Interviewer: The target is NirD, the nitrite reductase small subunit from Microbulbifer.

Target sequence: MSEVAITRAEWLQVCKRSDLVANSGVCALVGDRQIALFFLPDQEPQLYAIDNWDPIANAGVIGRGIVAEIDGELTVASPLYKQHYRLTDGQCLEEEDIKLDSFPVAFEGDDVLIQVDQ

Starting nanobody sequence: EVQLVESGGGLVQPGGSLTLSCAASGSSIDFYEMAWYRQAPGKKRELVAEITLRDREDYMDSVKGRFTISRDNAKNSVYLQMNSLRAEDTAVYYCAARNASYPNDEYTHWGQGTLVTVSS

Here is the predicted structure of the unmutated complex.
Amino acid sequence: MSEVAITRAEWLQVCKRSDLVANSGVCALVGDRQIALFFLPDQEPQLYAIDNWDPIANAGVIGRGIVAEIDGELTVASPLYKQHYRLTDGQCLEEEDIKLDSFPVAFEGDDVLIQVDQ
Amino acid sequence: EVQLVESGGGLVQPGGSLTLSCAASGSSIDFYEMAWYRQAPGKKRELVAEITLRDREDYMDSVKGRFTISRDNAKNSVYLQMNSLRAEDTAVYYCAARNASYPNDEYTHWGQGTLVTVSS
């Protein structure tokens, strides 16, 4: 018997609104993935999720990075080597070939939701 | 931009049932909270039912147990099953959407509406 494929990725709760820190990152574990969540209350959208692993630094440190705007793009600066990753899609601004996974995120009441299945 | 088109309205007798449909286009509703509103003549538009990203449902008190909101993201559609209809349910029904990535609690995308008349 073949299994029918799932037609959409699930929204999974990752944390509560109260776990977020304004204008900063927090790290959350979703399955075996470390995800860096950024809550920017003055931006549209307010929520961003990218992989916490920094392949340049070889460390899970992205959630500790500093949010900065570079040429109209919202980024996080890696805490170790200061390269910038665009929050919307994970693209490293300094290294064209390096891109972190990015993930859909949303609010549902007091819950923060993420889609990590692709 | 998501565009919404309602259908399924009509004339029905008290105690009857109708299913309203809202077909979305232009964007996937997967990232939207969806709702049905209604407006009776001379009255304010009021929230009837809403459904969240995880399919949690909320209803106005007067329709609880009689109306059911549902969504089918694969068909990009939202439905309102209306049972045990009463004369006070007579209204134009509107499908509404809001992007769940924003903090704003107001619905910003609306259909043109479909008329439901409950009359003996």
């Amino acid at each position: 018997m073949s299994e029918v494929a799932i037609t959409r990725a699930e929204w999974l709760q990752v944390c509560k609104r109260s776990d977020l820190v304004a204008n900063s990152g927090v790290c959350a574990l979703v399955g075996d993935r470390q995800i860096a969540l950024f809550f920017l209350p003055d931006q549209e959208p307010q929520l961003y999720a990218i992989d916490n692993w920094d392949p340049i630094a070889n460390a899970g440190v992205i959630g500790r990075g500093i949010v900065a705007e570079i040429d109209g793009e919202l980024t996080v600066a890696s805490p170790l080597y200061k390269q910038h990753y665009r929050l919307t899609d994970g693209q490293c601004l300094e290294e064209e070939d390096i891109k972190l996974d990015s993930f859909p995120v949303a609010f549902e009441g007091d819950d923060v939701l993420i889609q990590v299945d692709q | 931009e998501v565009q919404l088109v309602e259908s399924g309205g009509g004339l029905v007798q008290p105690g009857g049932s109708l299913t309203l449909s809202c077909a979305a286009s232009g964007s996937s509703i997967d990232f939207y909270e969806m709702a049905w509103y209604r407006q009776a003549p001379g009255k304010k538009r009021e929230l009837v039912a809403e459904i969240t990203l995880r399919d949690r449902e909320d209803y106005m008190d007067s329709v609880k147990g009689r109306f059911t909101i549902s969504r089918d993201n694969a068909k990009n559609s939202v439905y309102l099953q209306m049972n045990s209809l009463r004369a006070e349910d007579t209204a134009v029904y509107y499908c509404a959407a809001r992007n769940a990535s924003y903090p704003n609690d107001e619905y910003t995308h609306w259909g043109q509406g479909t008329l439901v008349t409950v009359s003996s």

All structures and shifts in binding here are predictions, not measurements.

The first trial is D30->F/T52->Q on the binder. What do those residues touch?

Designer: D30, in CDR1, hydrogen-bonds to the target's W11 and Q115, while T52, in CDR2, rests against and hydrogen-bonds to the target's E108. The modelled interaction gets much weaker, so the starting design remains the reference. No reliable pose emerges, and neither change can be blamed alone.

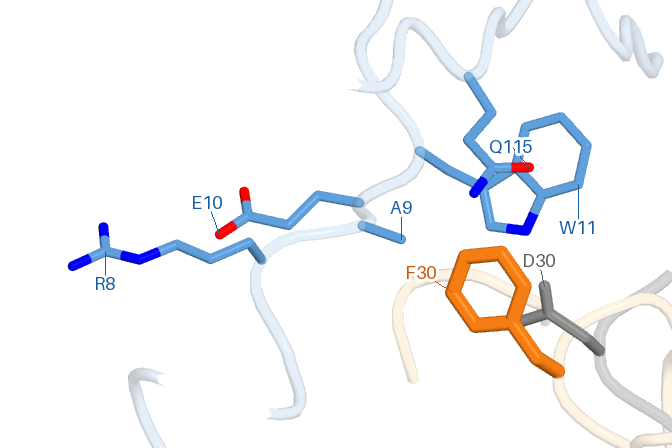
D30->F near target R8, W11 and Q115, with the old side chain gray, the new one orange and target residues blue. Only one of the repeated predictions is pictured each time, with dashes for its possible hydrogen bonds; a bond that most other predictions lack is treated as absent in the text.

Interviewer: What about D30->N alone, at the same W11 and Q115 contact?

Designer: It is predicted to improve binding and becomes the reference. Asparagine keeps the hydrogen bonds and also packs against the target's W11. A neutral amide probably sits beside that ring more comfortably than a charged carboxylate.

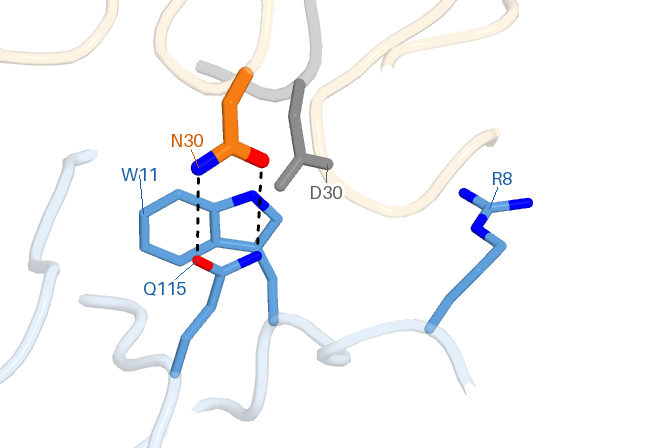
D30->N with target R8, W11 and Q115.

Interviewer: And E33->T/D55->G?

Designer: The binder's E33 lies near the target's similarly charged E108, and D55 forms a salt bridge with target R8. Predicted binding is about the same, so the reference stays. Neither replacement makes a lasting contact, though binder R54 now leans on target D111. Losing a repulsion may offset losing an attraction, or neither may matter much.

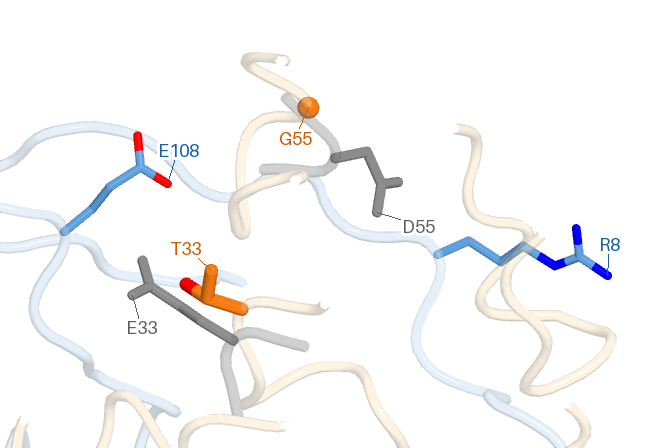
E33->T/D55->G with target R8 and E108.

Interviewer: What does F31->W do in CDR1?

Designer: F31 lies against the target's W11 and P104. The modelled interaction holds steady, and phenylalanine stays. Tryptophan meets the same partners, so the larger ring seems to add nothing.

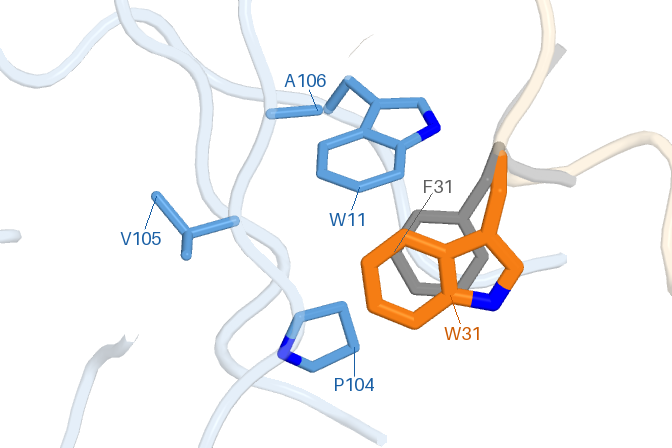
F31->W with target W11, P104, V105 and A106.

Interviewer: How about S101->A, in CDR3?

Designer: S101 only grazes the target's P45, Q46, V105 and F107. Predicted binding hardly moves, and the change is not kept. Alanine brushes most of the same residues, suggesting that the hydroxyl contributes little in this design.

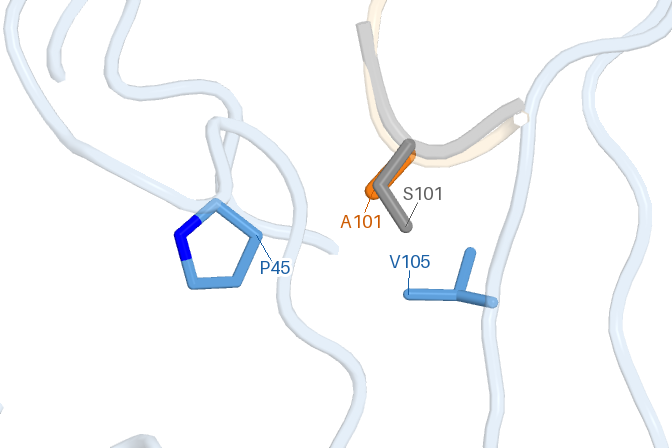
S101->A with target P45 and V105.

Interviewer: Further along that loop, what happens with P103->T?

Designer: P103 rests on the target's R17, Q46 and F107. The modelled interaction gets stronger, making this the reference. Threonine still meets R17 and F107 and makes a backbone hydrogen bond with Q46. The binder's S101 also settles against target P45 and pairs its backbone with that of Q46. Proline restricts the backbone and lacks an amide hydrogen, so replacing it may let the loop fit more closely.

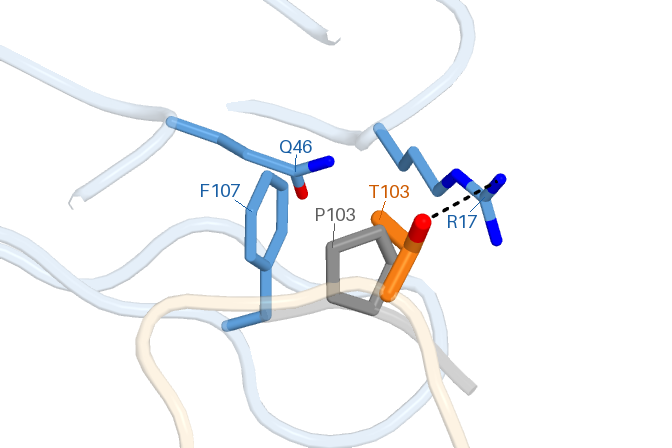
P103->T with target R17, Q46 and F107.

Interviewer: What about T103->P/D105->P?

Designer: T103 has the contacts just described, while the binder's D105 has no stable partner on the target. Predicted binding is roughly unchanged, and the reference stands. The hydrogen bonds from binder positions 101 and 103 to target Q46 disappear, as does the one from binder Y102 to target E44. P105 stays out of contact, so the contacts don't explain the even result. It might compensate by stiffening the loop, but it is not tested alone.

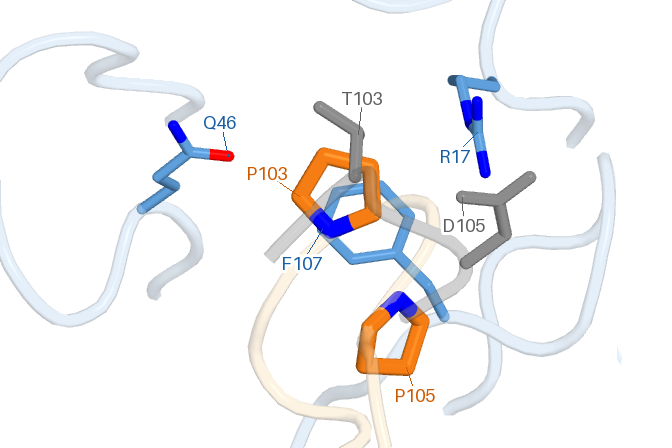
T103->P/D105->P with target R17, Q46 and F107.

Interviewer: And Y102->W?

Designer: Y102 hydrogen-bonds to the target's E44 and lies against E44 and Q46. Tryptophan is predicted to impair binding, so tyrosine stays. Only the packing against E44 survives. Tyrosine probably suits this polar loop because it combines a ring with a well-placed hydroxyl.

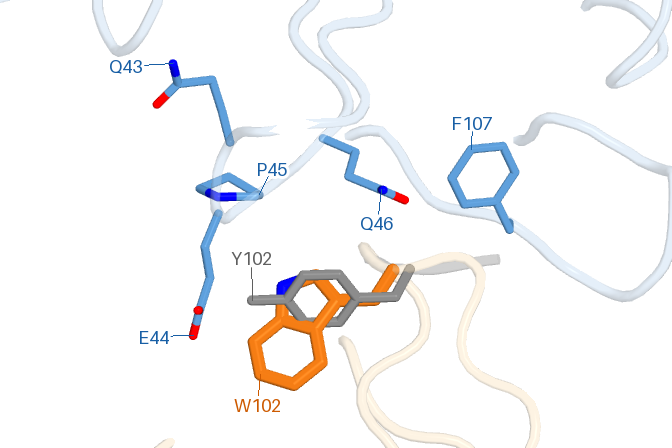
Y102->W with target E44, P45 and Q46.

Interviewer: How does S101->A fare now that the reference carries T103?

Designer: Here serine sits against the target's P45 and pairs with the backbone of Q46. The modelled interaction weakens, and the change is dropped. Alanine only skims the surface and loses the backbone bond, although binder Y102 gains contact with P45. The side chain may help position the backbone, which would explain why it matters once that bond is present.

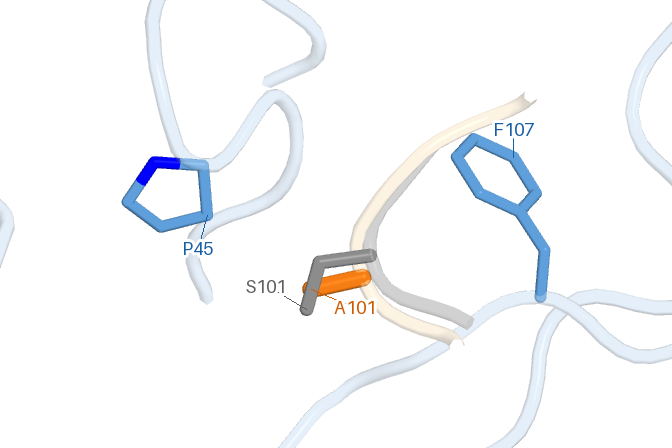
S101->A with target P45 and F107.

Interviewer: What about its neighbour, with A100->V?

Designer: A100 forms a backbone-to-backbone hydrogen bond with the target's F107. Valine is predicted to impair binding severely, so alanine remains. The bond persists and valine touches target A106, but binder N30 no longer packs against target W11. The branched side chain may shift the binder in a tight space, though these contacts hardly account for so large a loss.

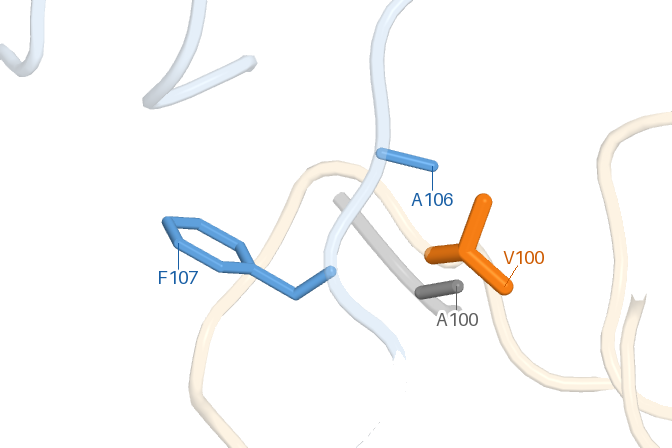
A100->V with target A106 and F107.

Interviewer: Over in CDR2, what does R54->K do?

Designer: R54 lies against the target's W11, E108 and L113 and forms salt bridges with E108 and D111. With lysine the modelled interaction is far weaker, and the reference keeps arginine. Lysine retains the packing and makes a backbone hydrogen bond with E108, but the salt bridges vanish. Positive charge alone seems insufficient without arginine's reach and broad guanidinium group.

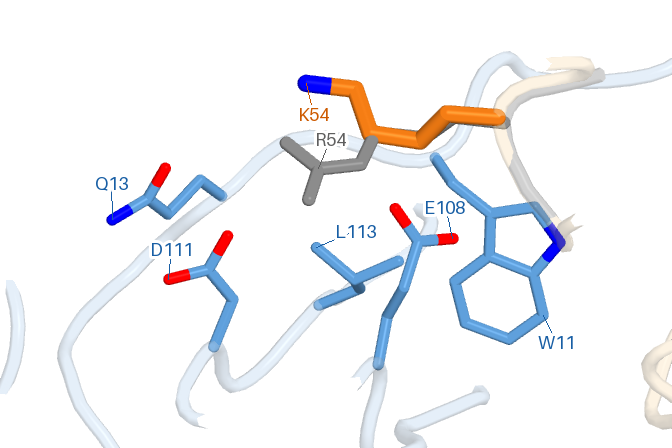
R54->K with target W11, E108, D111 and L113.

Interviewer: And L53->M, beside it?

Designer: L53 nestles against the target's W11 and L113. There is no real difference in predicted binding, so leucine stays. Methionine keeps those partners and adds packing and a backbone hydrogen bond with target E108. Either hydrophobic side chain appears to cover this patch adequately.

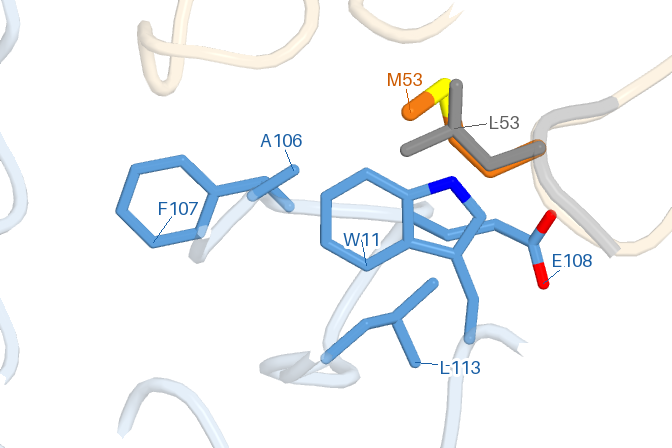
L53->M with target W11, E108 and L113.

Interviewer: What happens with R54->N?

Designer: The arginine again spans the target's W11, L113 and the acidic E108 and D111. The change is predicted to impair binding greatly and is set aside. Asparagine touches W11 and hydrogen-bonds to its backbone, but is probably too short, as well as uncharged, to engage the acidic pair.

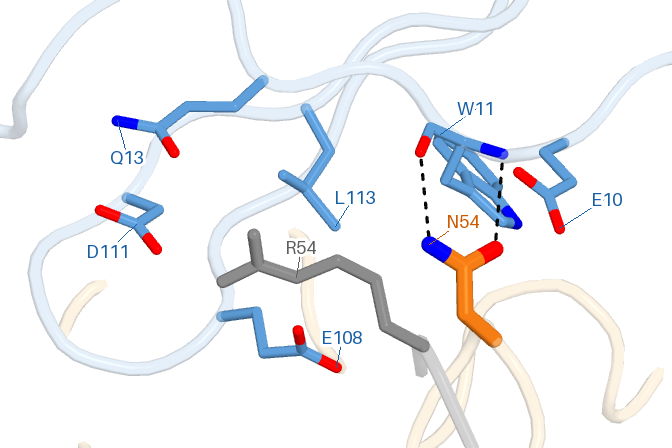
R54->N with target W11, E108, D111 and L113.

Interviewer: How about D55->L/S101->Q?

Designer: D55 has its salt bridge to the target's R8, and S101 its contacts with target P45 and Q46. Together the changes strengthen the modelled interaction, and both enter the reference. Leucine finds no steady partner, while glutamine preserves the P45 contact and the backbone bond to Q46. Elsewhere, binder R54 gains packing against target D111, and binder Y102 against P45. The loops may seat better, but neither change can take the credit alone.

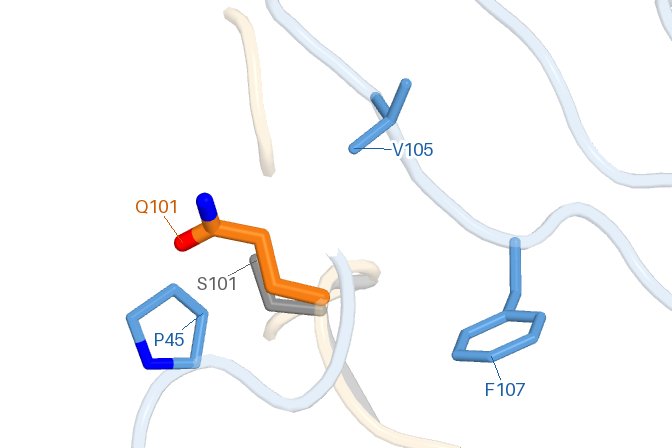
S101->Q with target P45, V105 and F107.

Interviewer: What does E33->T/T103->E do?

Designer: E33 is still near the target's E108, while T103 touches target R17, F39 and F107 and has its backbone bond with Q46. Predicted binding stays level, so neither change is carried forward. T33 makes no lasting contact. E103 keeps F39, F107 and Q46 as partners and forms a salt bridge and a backbone hydrogen bond with R17. The cost of taking a carboxylate out of water may cancel that gain.

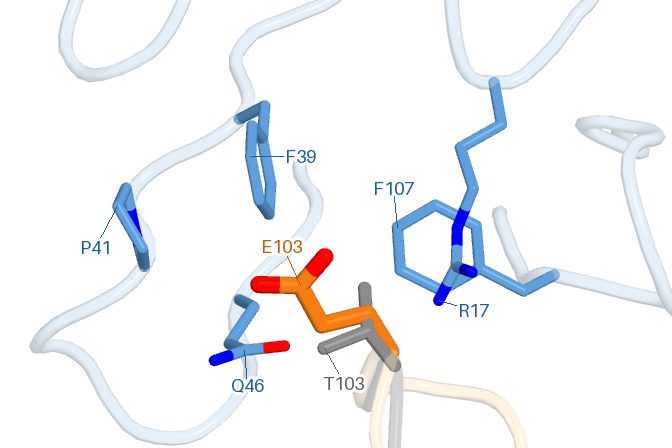
T103->E with target R17, F39, Q46 and F107.

Interviewer: And R54->W?

Designer: R54 now packs against the target's W11, E108, D111 and L113, with its salt bridges and a backbone hydrogen bond to E108. The modelled interaction gets much weaker, leaving the reference in place. The variant cannot be placed with confidence, so its contacts are unknown. A bulky neutral ring presumably cannot replace arginine's charge pairing.

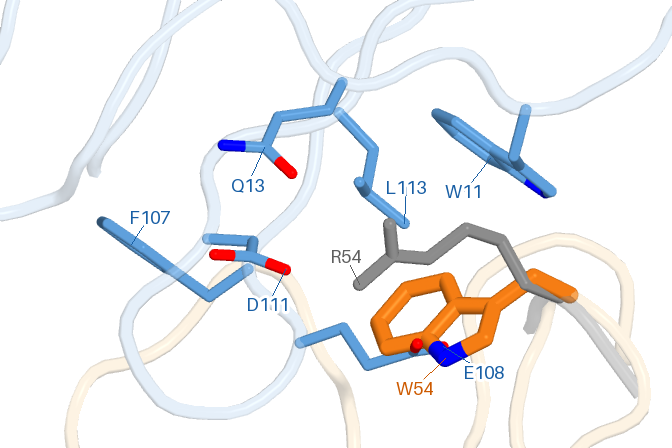
R54->W laid onto the reference's pose, with target W11, E108, D111 and L113.

Interviewer: Which design comes out best overall?

Designer: The one carrying D30->N/D55->L/S101->Q/P103->T. It is predicted to bind far more strongly than the starting design, and its interface is modelled with confidence.

Its sequence is: EVQLVESGGGLVQPGGSLTLSCAASGSSINFYEMAWYRQAPGKKRELVAEITLRLREDYMDSVKGRFTISRDNAKNSVYLQMNSLRAEDTAVYYCAARNAQYTNDEYTHWGQGTLVTVSS

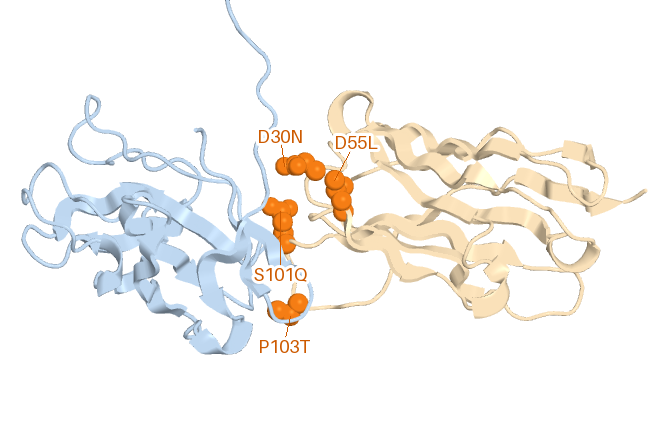
The whole final complex, with the target pale blue, the binder pale orange and the side chains that differ from the start as orange spheres.

Interviewer: So what does this target want from a binder?

Designer: The predictions favor arginine at binder position 54, facing the target's E108 and D111. Around target W11, they favor a neutral amide at 30, an aromatic ring at 31, and leucine or methionine at 53. Binder T52 hydrogen-bonds to E108, though its importance is never isolated.

In CDR3, they favor backbone pairing with the target's F107 and Q46, with a small alanine at 100, glutamine or serine at 101, and tyrosine at 102 beside target E44. Threonine suits 103, and glutamate does about as well when paired with E33->T. The salt bridge from binder position 55 appears dispensable.

They weigh most heavily against lysine, asparagine or tryptophan at 54, valine at 100, and D30->F/T52->Q together. They also disfavor tryptophan at 102, and alanine at 101 once that position pairs with the target's backbone.